# Mutations in an antibody Fv modelled against a lipoyl-binding domain

The site on this target, a lipoyl-binding domain-containing protein from Actinomycetes, posed a mixed chemical problem. Its strands presented acidic side chains, while its loops presented arginine, tyrosine and prolines. An antibody covering both had to accommodate opposite charges, satisfy the polar groups it buried and fit closely against nonpolar rings. All structures and binding effects described here were predicted by computation, and none was measured.

Target sequence: MVEVLFPMMTGDPQDQGVLTLWLVPDGDAVRPYQVLAEVTIDKFDAEINAPAAGVLTWHVQEGDEVAQGAVIATIA

Starting Fv: VH: DVQLKQSGPGLVQPSQSLSITCTVSGFSLTFRAIHWVRQSPGKGLEWLGVILAAGQTDYNAAFISRLTISKDNSKSQVFFKMNSLQANDTGIYYCGRSDGDIPIPYWGQGTSVTVSS VL: DIQMTQTTSSLSASLGDRVTISCRASQDISGAVNWYQQKPDGTVKLLIYYASRLNSGVPSRFSGSGSGTDYSLTISNLEQEDIATYFCQQDLSTPWTFGGGTKLEIK

Folding the sequences together gives this model.
């Protein structure tokens, strides 16, 4: 089981971001480096890629406020 | 209009480092992963590694001890550095961009690298 | 590592022919195979992804098929611009790996 983390996007680790969009449904299979989600923090947007292949399980929902480094999904 | 333009040296002496810059346009590096692939006479096409949109890297285990991929999002540049080059590292090195579930639809023009003593 | 094997290293065909290029994976890859075209000048283009999906801008004479360990790229109605080397590649697991390539020539 591999954890997918909200990335460190700013110089202040206390800054929180938002998961804005899931591009892969909960429970779907993913391939390595497949794009899973879009996130934002302040003015910065980024995509989140799968670190490994497997079945995706969401740990947060679209619109959730998320700490940098927090688990947003798992892949098993 | 997606473009990946590569720069870097064509001739490298043994034991020296290879540095290639992949300059991108038509998209933000925060939205797409950049892969590196080389083609050599002895081993054909080899995937070398990737820098993900969020900045994490993953490397082919055969190269991990001497390869570093980094980027500067504000300059739209991805940097490839490989140390301790030998003759069998001669080949063409490509950067390429992924697109969602499409692995590498966009490729740079390639950088021809010759390692000679 | 998953090995990708293209047993045919070169192939000659005539204009208008239907050509099939084969690729075998060392294990079941569940359709996670992609096909690339490398022109003689070194230009690389993605043709087919996920076994059978046509990439944008690629002519419909290119198609992909297969399942499990056995996959194929088919070119119907071969044209002069199709002179190239064709590579299969798996993206099921890391490291991503390529077949040895099949060089296509027009006779």
């Amino acid at each position: 089981m591999v954890e997918v983390l909200f990335p460190m996007m700013t110089g202040d680790p206390q800054d929180q971001g938002v998961l804005t969009l899931w591009l892969v449904p909960d429970g779907d299979a993913v391939r390595p480096y497949q794009v899973l989600a879009e996130v934002t923090i302040d003015k910065f947007d980024a995509e989140i890629n799968a670190p490994a292949a497997g079945v995706l399980t969401w740990h947060v929902q679209e619109g959730d406020e998320v700490a940098q480094g927090a688990v947003i999904a798992t892949i098993a | 209009d997606v473009q990946l333009k590569q720069s870097g040296p064509g001739l490298v002496q043994p034991s020296q480092s290879l540095s290639i810059t992949c300059t991108v346009s038509g998209f933000s590096l925060t939205f797409r992963a950049i892969h590196w692939v080389r083609q050599s006479p002895g081993k054909g096409l080899e995937w070398l590694g990737v820098i993900l949109a969020a900045g994490q890297t993953d490397y082919n285990a055969a190269f991990i001890s001497r390869l570093t991929i980094s980027k500067d999002n504000s300059k739209s540049q991805v940097f490839f550095k490989m140390n301790s080059l030998q003759a069998n590292d001669t080949g063409i090195y490509y950067c390429g961009r992924s697109d969602g579930d499409i692995p590498i639809p966009y490729w740079g023009q390639g950088t021809s690298v010759t390692v000679s003593s | 590592d998953i090995q990708m094997t293209q047993t045919t290293s070169s192939l000659s065909a005539s204009l208008g022919d239907r050509v099939t290029i084969s690729c075998r994976a060392s294990q079941d890859i569940s359709g996670a195979v992609n096909w690339y075209q490398q022109k003689p000048d070194g230009t690389v283009k993605l043709l087919i992804y996920y076994a059978s999906r046509l990439n944008s801008g690629v002519p419909s004479r290119f198609s992909g098929s297969g399942s499990g360990t056995d996959y194929s790229l088919t070119i119907s109605n071969l044209e002069q611009e199709d002179i190239a080397t064709y590579f299969c590649q798996q993206d099921l697991s890391t490291p991503w790996t390529f077949g040895g390539g099949t060089k296509l020539e027009i006779k």

Numbering runs sequentially along each chain and follows no antibody convention. Each variant was made from the best design up to that point, called the working design, and compared with it.

## Heavy-chain G100L

Heavy-chain G100, in CDR-H3, only grazed target Q34 and V35. When leucine was introduced, the predicted complex was about as tight as before. The leucine packed against target V35 and formed a hydrogen bond with it, backbone to backbone. The position evidently had room for a side chain, but the added contacts brought no clear benefit, and glycine was retained.

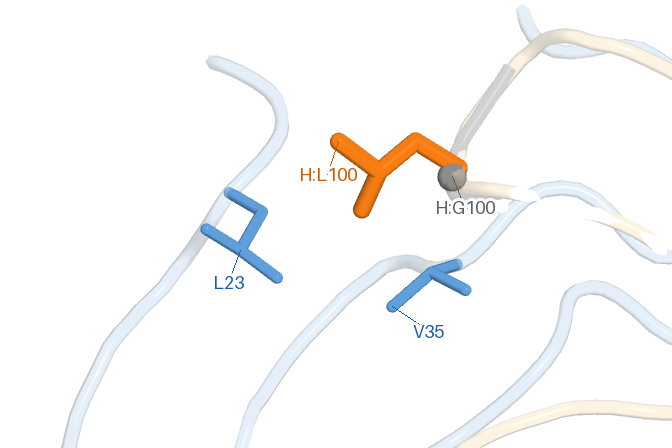
Heavy-chain G100L near target L23 and V35, with the old side chain gray, the new one orange and target residues blue, as in all close-ups. Here and below, any dashes link polar atoms that lie close in one sampled model; the discussion ignores those that don't recur across predictions.

## Heavy-chain V50L

Heavy-chain V50, in CDR-H2, lay against target Y33. With leucine there, predicted affinity was lowered, and the variant could not be placed reliably on the target. Both residues are hydrophobic, so the longer side chain probably fitted less well beside the tyrosine ring. Valine stayed.

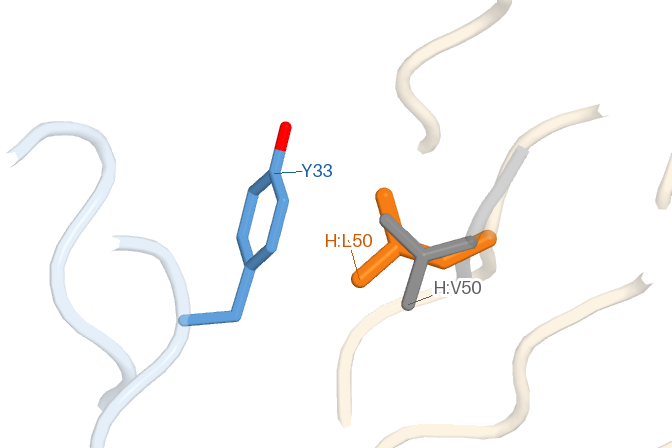
Heavy-chain V50L beside target Y33.

## Heavy-chain L52N

Heavy-chain L52, also in CDR-H2, rested on target Y33 and N49. The change to asparagine hurt predicted binding badly and left the binding mode uncertain. Asparagine resembles leucine in size, which suggested that the position needed a nonpolar surface against the ring. The mutation was dropped.

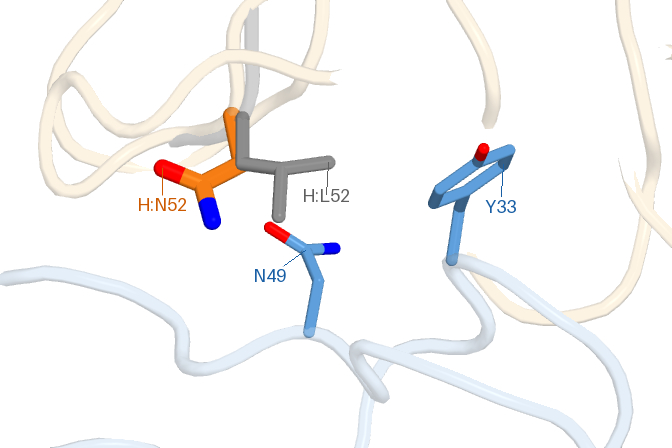
Heavy-chain L52N laid onto the earlier design's pose, with target Y33 and N49.

## Heavy-chain A53K

Heavy-chain A53, in CDR-H2, touched target E47 and made a backbone hydrogen bond to target N49. When lysine was introduced, the modelled complex was far weaker and had no dependable geometry. Lysine could in principle pair with glutamate, but the loop probably ran too close to the target strand to admit it. The variant was discarded.

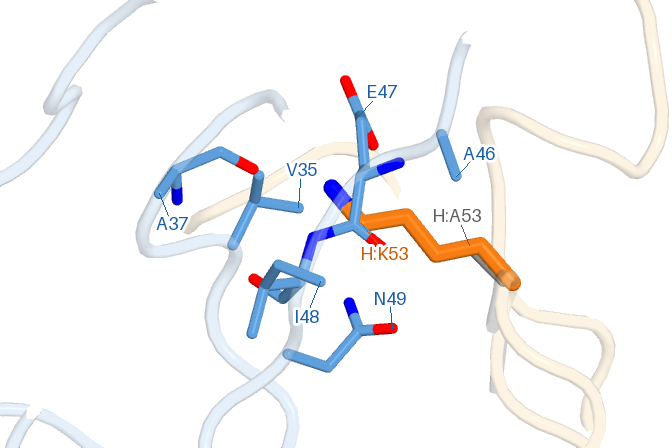
Heavy-chain A53K laid onto the earlier design's pose, with target V35, A37 and A46 through N49.

## Heavy-chain H35K

Heavy-chain H35, in CDR-H1, was another residue packed around target Y33. Substituting lysine sharply lowered the computed affinity, and no convincing pose emerged. A flexible, charged chain was probably a poor replacement for a flat ring in this enclosed setting, so histidine remained.

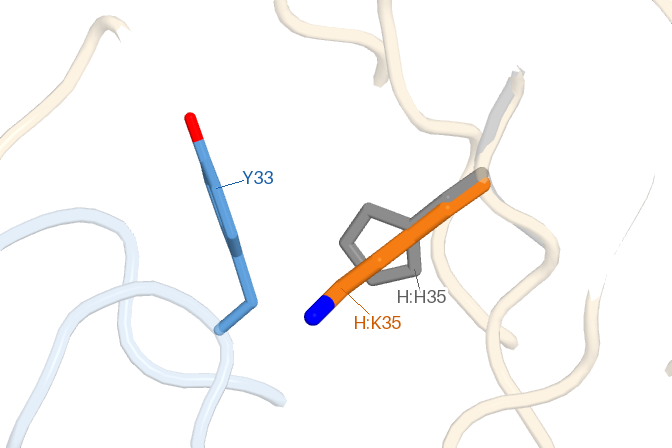
Heavy-chain H35K laid onto the earlier design's pose, with target Y33.

## Heavy-chain L52K

Heavy-chain L52, the leucine contacting target Y33 and N49, was next replaced with lysine. This change was very damaging to predicted binding, and the Fv's placement became uncertain. Together with the asparagine result, this suggested that neither an amide nor a charge could replace the hydrophobic packing. Leucine was kept.

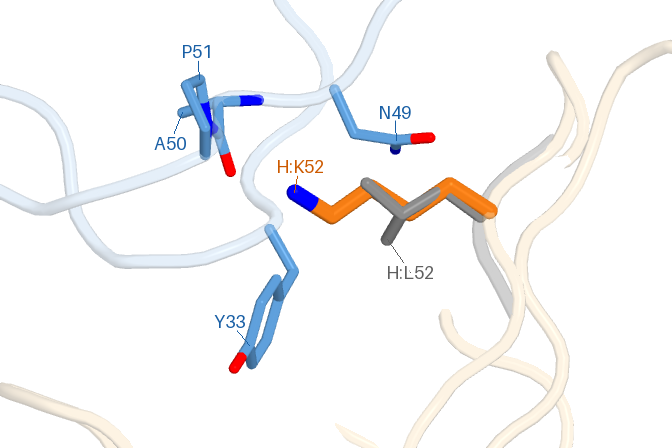
Heavy-chain L52K laid onto the earlier design's pose, with target Y33, N49, A50 and P51.

## Heavy-chain D58E

Heavy-chain D58, in CDR-H2, both packed against target Y33 and hydrogen-bonded to it. With glutamate introduced, the complex was predicted to be much weaker, and its arrangement was unresolved. The charge was unchanged, so the extra methylene probably pushed the carboxylate out of position. Aspartate was retained.

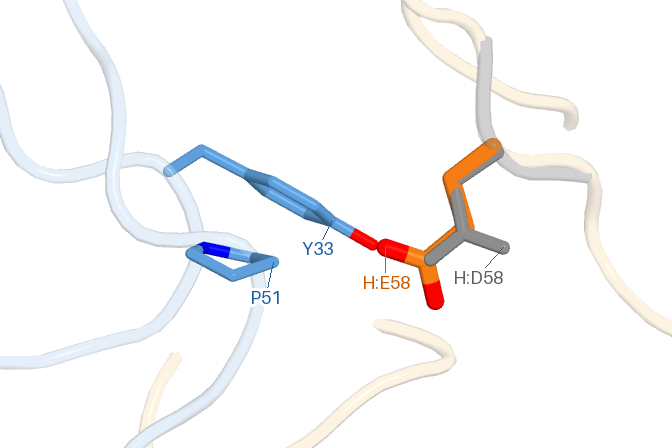
Heavy-chain D58E laid onto the earlier design's pose, with target Y33 and P51.

## Heavy-chain A53G

Heavy-chain A53, with its contact to target E47 and its backbone bond to target N49, was changed to glycine. Predicted affinity was raised substantially, and this variant became the working design.

The glycine kept the bond to target N49 but no longer packed on E47. Elsewhere, heavy-chain G100 gained a backbone-to-backbone hydrogen bond with target V35. Heavy-chain R32 lost its salt bridge to target E47, and light-chain D91 lost its packing on target R31 while keeping their salt bridge. These exchanges alone did not explain the size of the gain. Removing the methyl group may have relieved crowding or allowed a more comfortable backbone conformation.

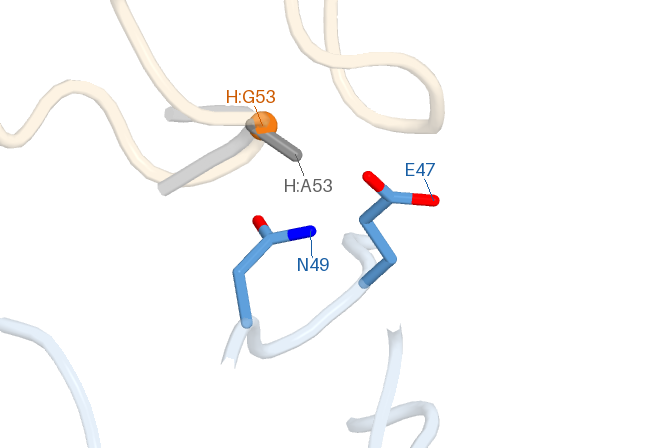
Heavy-chain A53G beside target E47 and N49.

## Heavy-chain G53N

Heavy-chain G53, bonded through its backbone to target N49, was then replaced with asparagine. The change hurt predicted binding severely, and no trustworthy pose was obtained. Glycine had now outperformed alanine and asparagine, and lysine had done worse than alanine, a pattern consistent with very little room at this position. Glycine stayed.

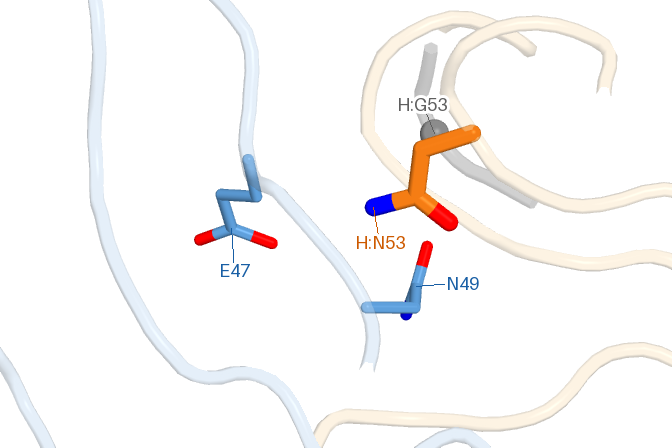
Heavy-chain G53N beside target E47 and N49.

## Heavy-chain T30I

Heavy-chain T30, in CDR-H1, hydrogen-bonded to the backbone of target D45, packed on A46 and paired its own backbone with that of E47. When isoleucine was introduced, the modelled complex was far weaker and poorly defined. Isoleucine preserves threonine's branching but is larger and lacks its hydroxyl, so it probably forfeited the bond to target D45 and may have crowded the strand. It was not adopted.

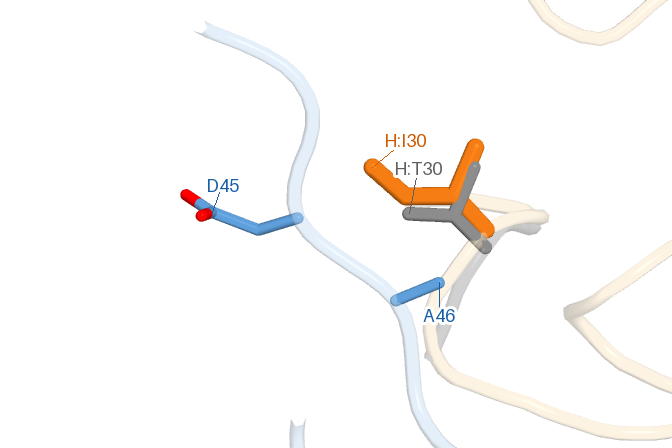
Heavy-chain T30I laid onto the earlier design's pose, with target D45 and A46.

## Heavy-chain F31G

In the working design, heavy-chain F31 of CDR-H1 lay across target E38, D45, A46 and E47. Replacing it with glycine greatly lowered the expected affinity.

The Fv shifted, and the glycine made a backbone-to-backbone hydrogen bond with target E47. Heavy-chain T30 lost its contacts with target D45, A46 and E47 and packed on M9 instead, while heavy-chain R32 and L52 gained packing on target E47 and P51, respectively. The phenyl ring had apparently helped hold the loop in register with the strand, and it was retained.

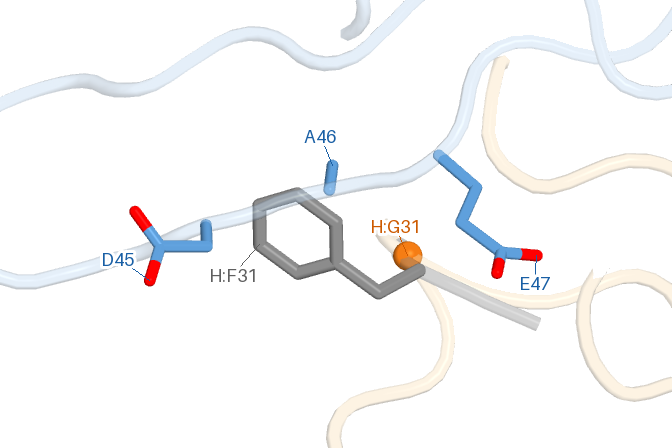
Heavy-chain F31G with target D45, A46 and E47, the old binder laid onto the new pose.

## Light-chain D91N

Light-chain D91, in CDR-L3, formed a salt bridge with target R31. The change to asparagine was strongly detrimental to predicted binding. The amide only brushed target R31 and P32. Heavy-chain D101 took up a salt bridge with the arginine, and heavy-chain G100 lost its bond to target V35. Since asparagine and aspartate have similar shapes, the charge at this particular position probably mattered, and aspartate was kept.

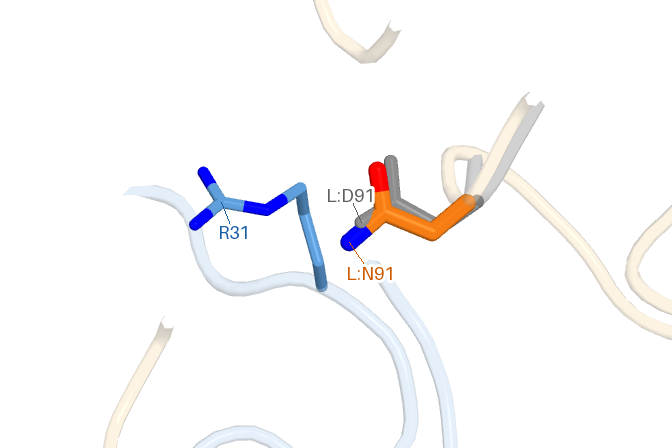
Light-chain D91N beside target R31.

## Light-chain L92P

Light-chain L92, in CDR-L3, made only glancing contact with target P32 and A53. When proline was introduced, the predicted complex was essentially no different in strength. Proline made the same marginal contacts, suggesting that neither side chain contributed much. The working design was unchanged.

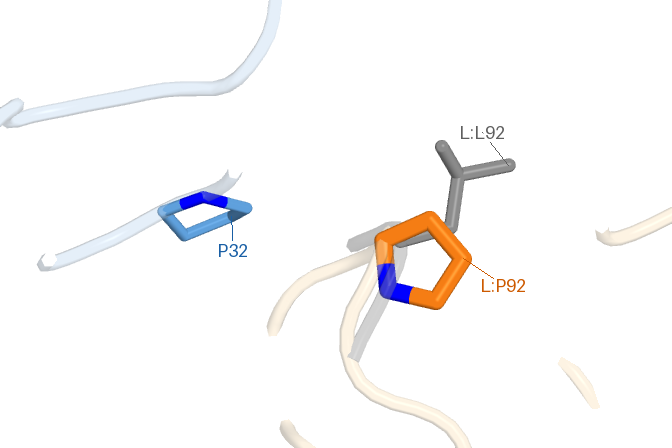
Light-chain L92P near target P32.

## Heavy-chain A54H

Heavy-chain A54, in CDR-H2, packed against target P7. With histidine in its place, computed affinity was lowered. The histidine still touched target P7, but heavy-chain T30 lost its hydrogen bonds to target D45 and E47 and its packing on A46. The larger ring may have displaced the neighbouring CDR-H1 from the strand, and alanine remained.

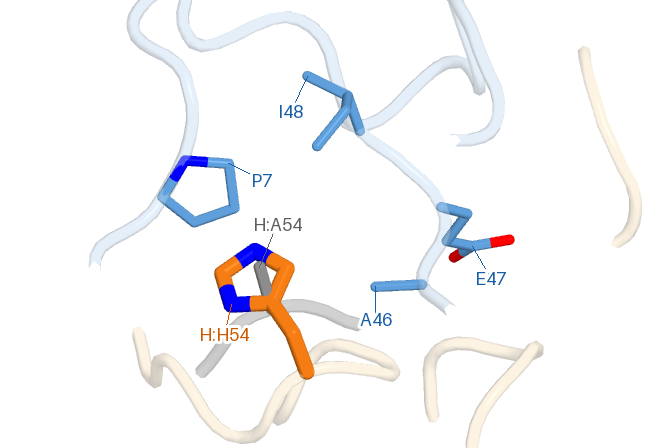
Heavy-chain A54H with target P7, A46, E47 and I48.

## Heavy-chain F31K

Heavy-chain F31, spanning target E38, D45, A46 and E47, was changed to lysine. This hurt predicted binding markedly. The lysine packed only on target D45 and formed no salt bridge, although heavy-chain R32 regained one with target E47. As with glycine, the likely cause was the loss of the ring's broad contact, for which a positive charge did not compensate even on this acidic patch. Phenylalanine stayed.

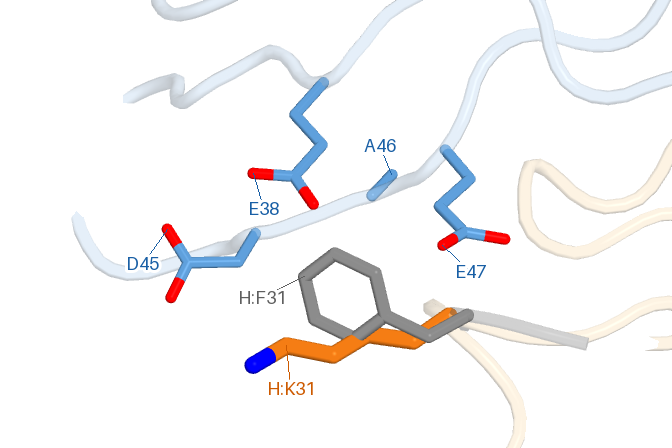
Heavy-chain F31K with target E38, D45, A46 and E47.

## Light-chain P95E

Light-chain P95, in CDR-L3, had no persistent contact with the target. When glutamate was introduced, the complex was predicted to be far tighter, and the mutation was carried forward. The glutamate made no lasting contact either, but the adjacent light-chain T94 gained a backbone hydrogen bond to target Y33. The effect was therefore probably indirect: removing proline's constraint may have let the loop settle against the tyrosine. Whether the negative charge also contributed was not established.

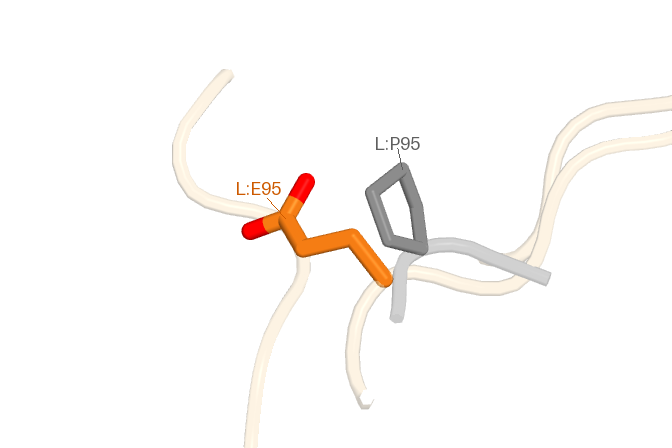
Light-chain P95E, with no target residue close enough to be drawn.

## The resulting design

The best design combined heavy-chain A53G with light-chain P95E. It was predicted to bind far better than the starting Fv, and its interface was modelled with confidence.

Final Fv: VH: DVQLKQSGPGLVQPSQSLSITCTVSGFSLTFRAIHWVRQSPGKGLEWLGVILGAGQTDYNAAFISRLTISKDNSKSQVFFKMNSLQANDTGIYYCGRSDGDIPIPYWGQGTSVTVSS VL: DIQMTQTTSSLSASLGDRVTISCRASQDISGAVNWYQQKPDGTVKLLIYYASRLNSGVPSRFSGSGSGTDYSLTISNLEQEDIATYFCQQDLSTEWTFGGGTKLEIK

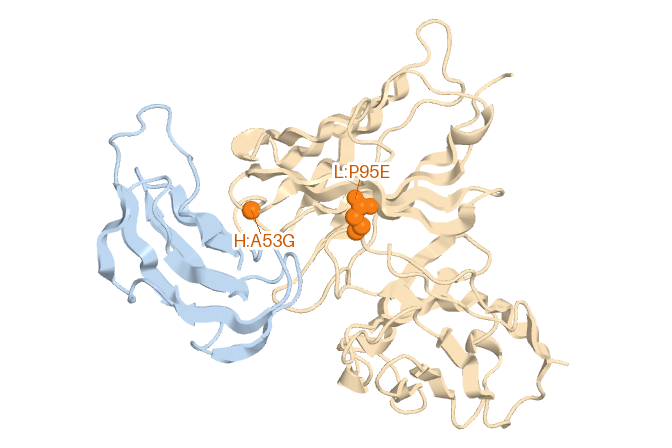
The whole final complex, with the target pale blue, the binder pale orange and the side chains that differ from the start as orange spheres.

## What the predictions favored

Around target Y33, the predictions favored a closely fitted pocket: a ring at heavy-chain H35, a compact hydrophobe at V50, nonpolar packing at L52 and a short carboxylate at D58. Heavy-chain W47 and light-chain T94 and W96 completed it. Target R31 was best met by an acidic residue at light-chain position 91.

Along the target strand from D45 to N49, they favored hydrogen bonding and close approach, with a small hydroxyl-bearing residue at heavy-chain position 30, an aromatic ring at 31, glycine at 53 and a small side chain at 54. Glutamate was preferred to proline at light-chain position 95, outside the direct contacts, while heavy-chain position 100 and light-chain position 92 tolerated the substitutions tried without benefit.

The changes to avoid, on these predictions, were lengthening the side chains around target Y33 or making its hydrophobic neighbours polar, neutralizing the partner of target R31, adding bulk beside the strand or removing the ring that covered it, and introducing lysine merely because the nearby surface was acidic.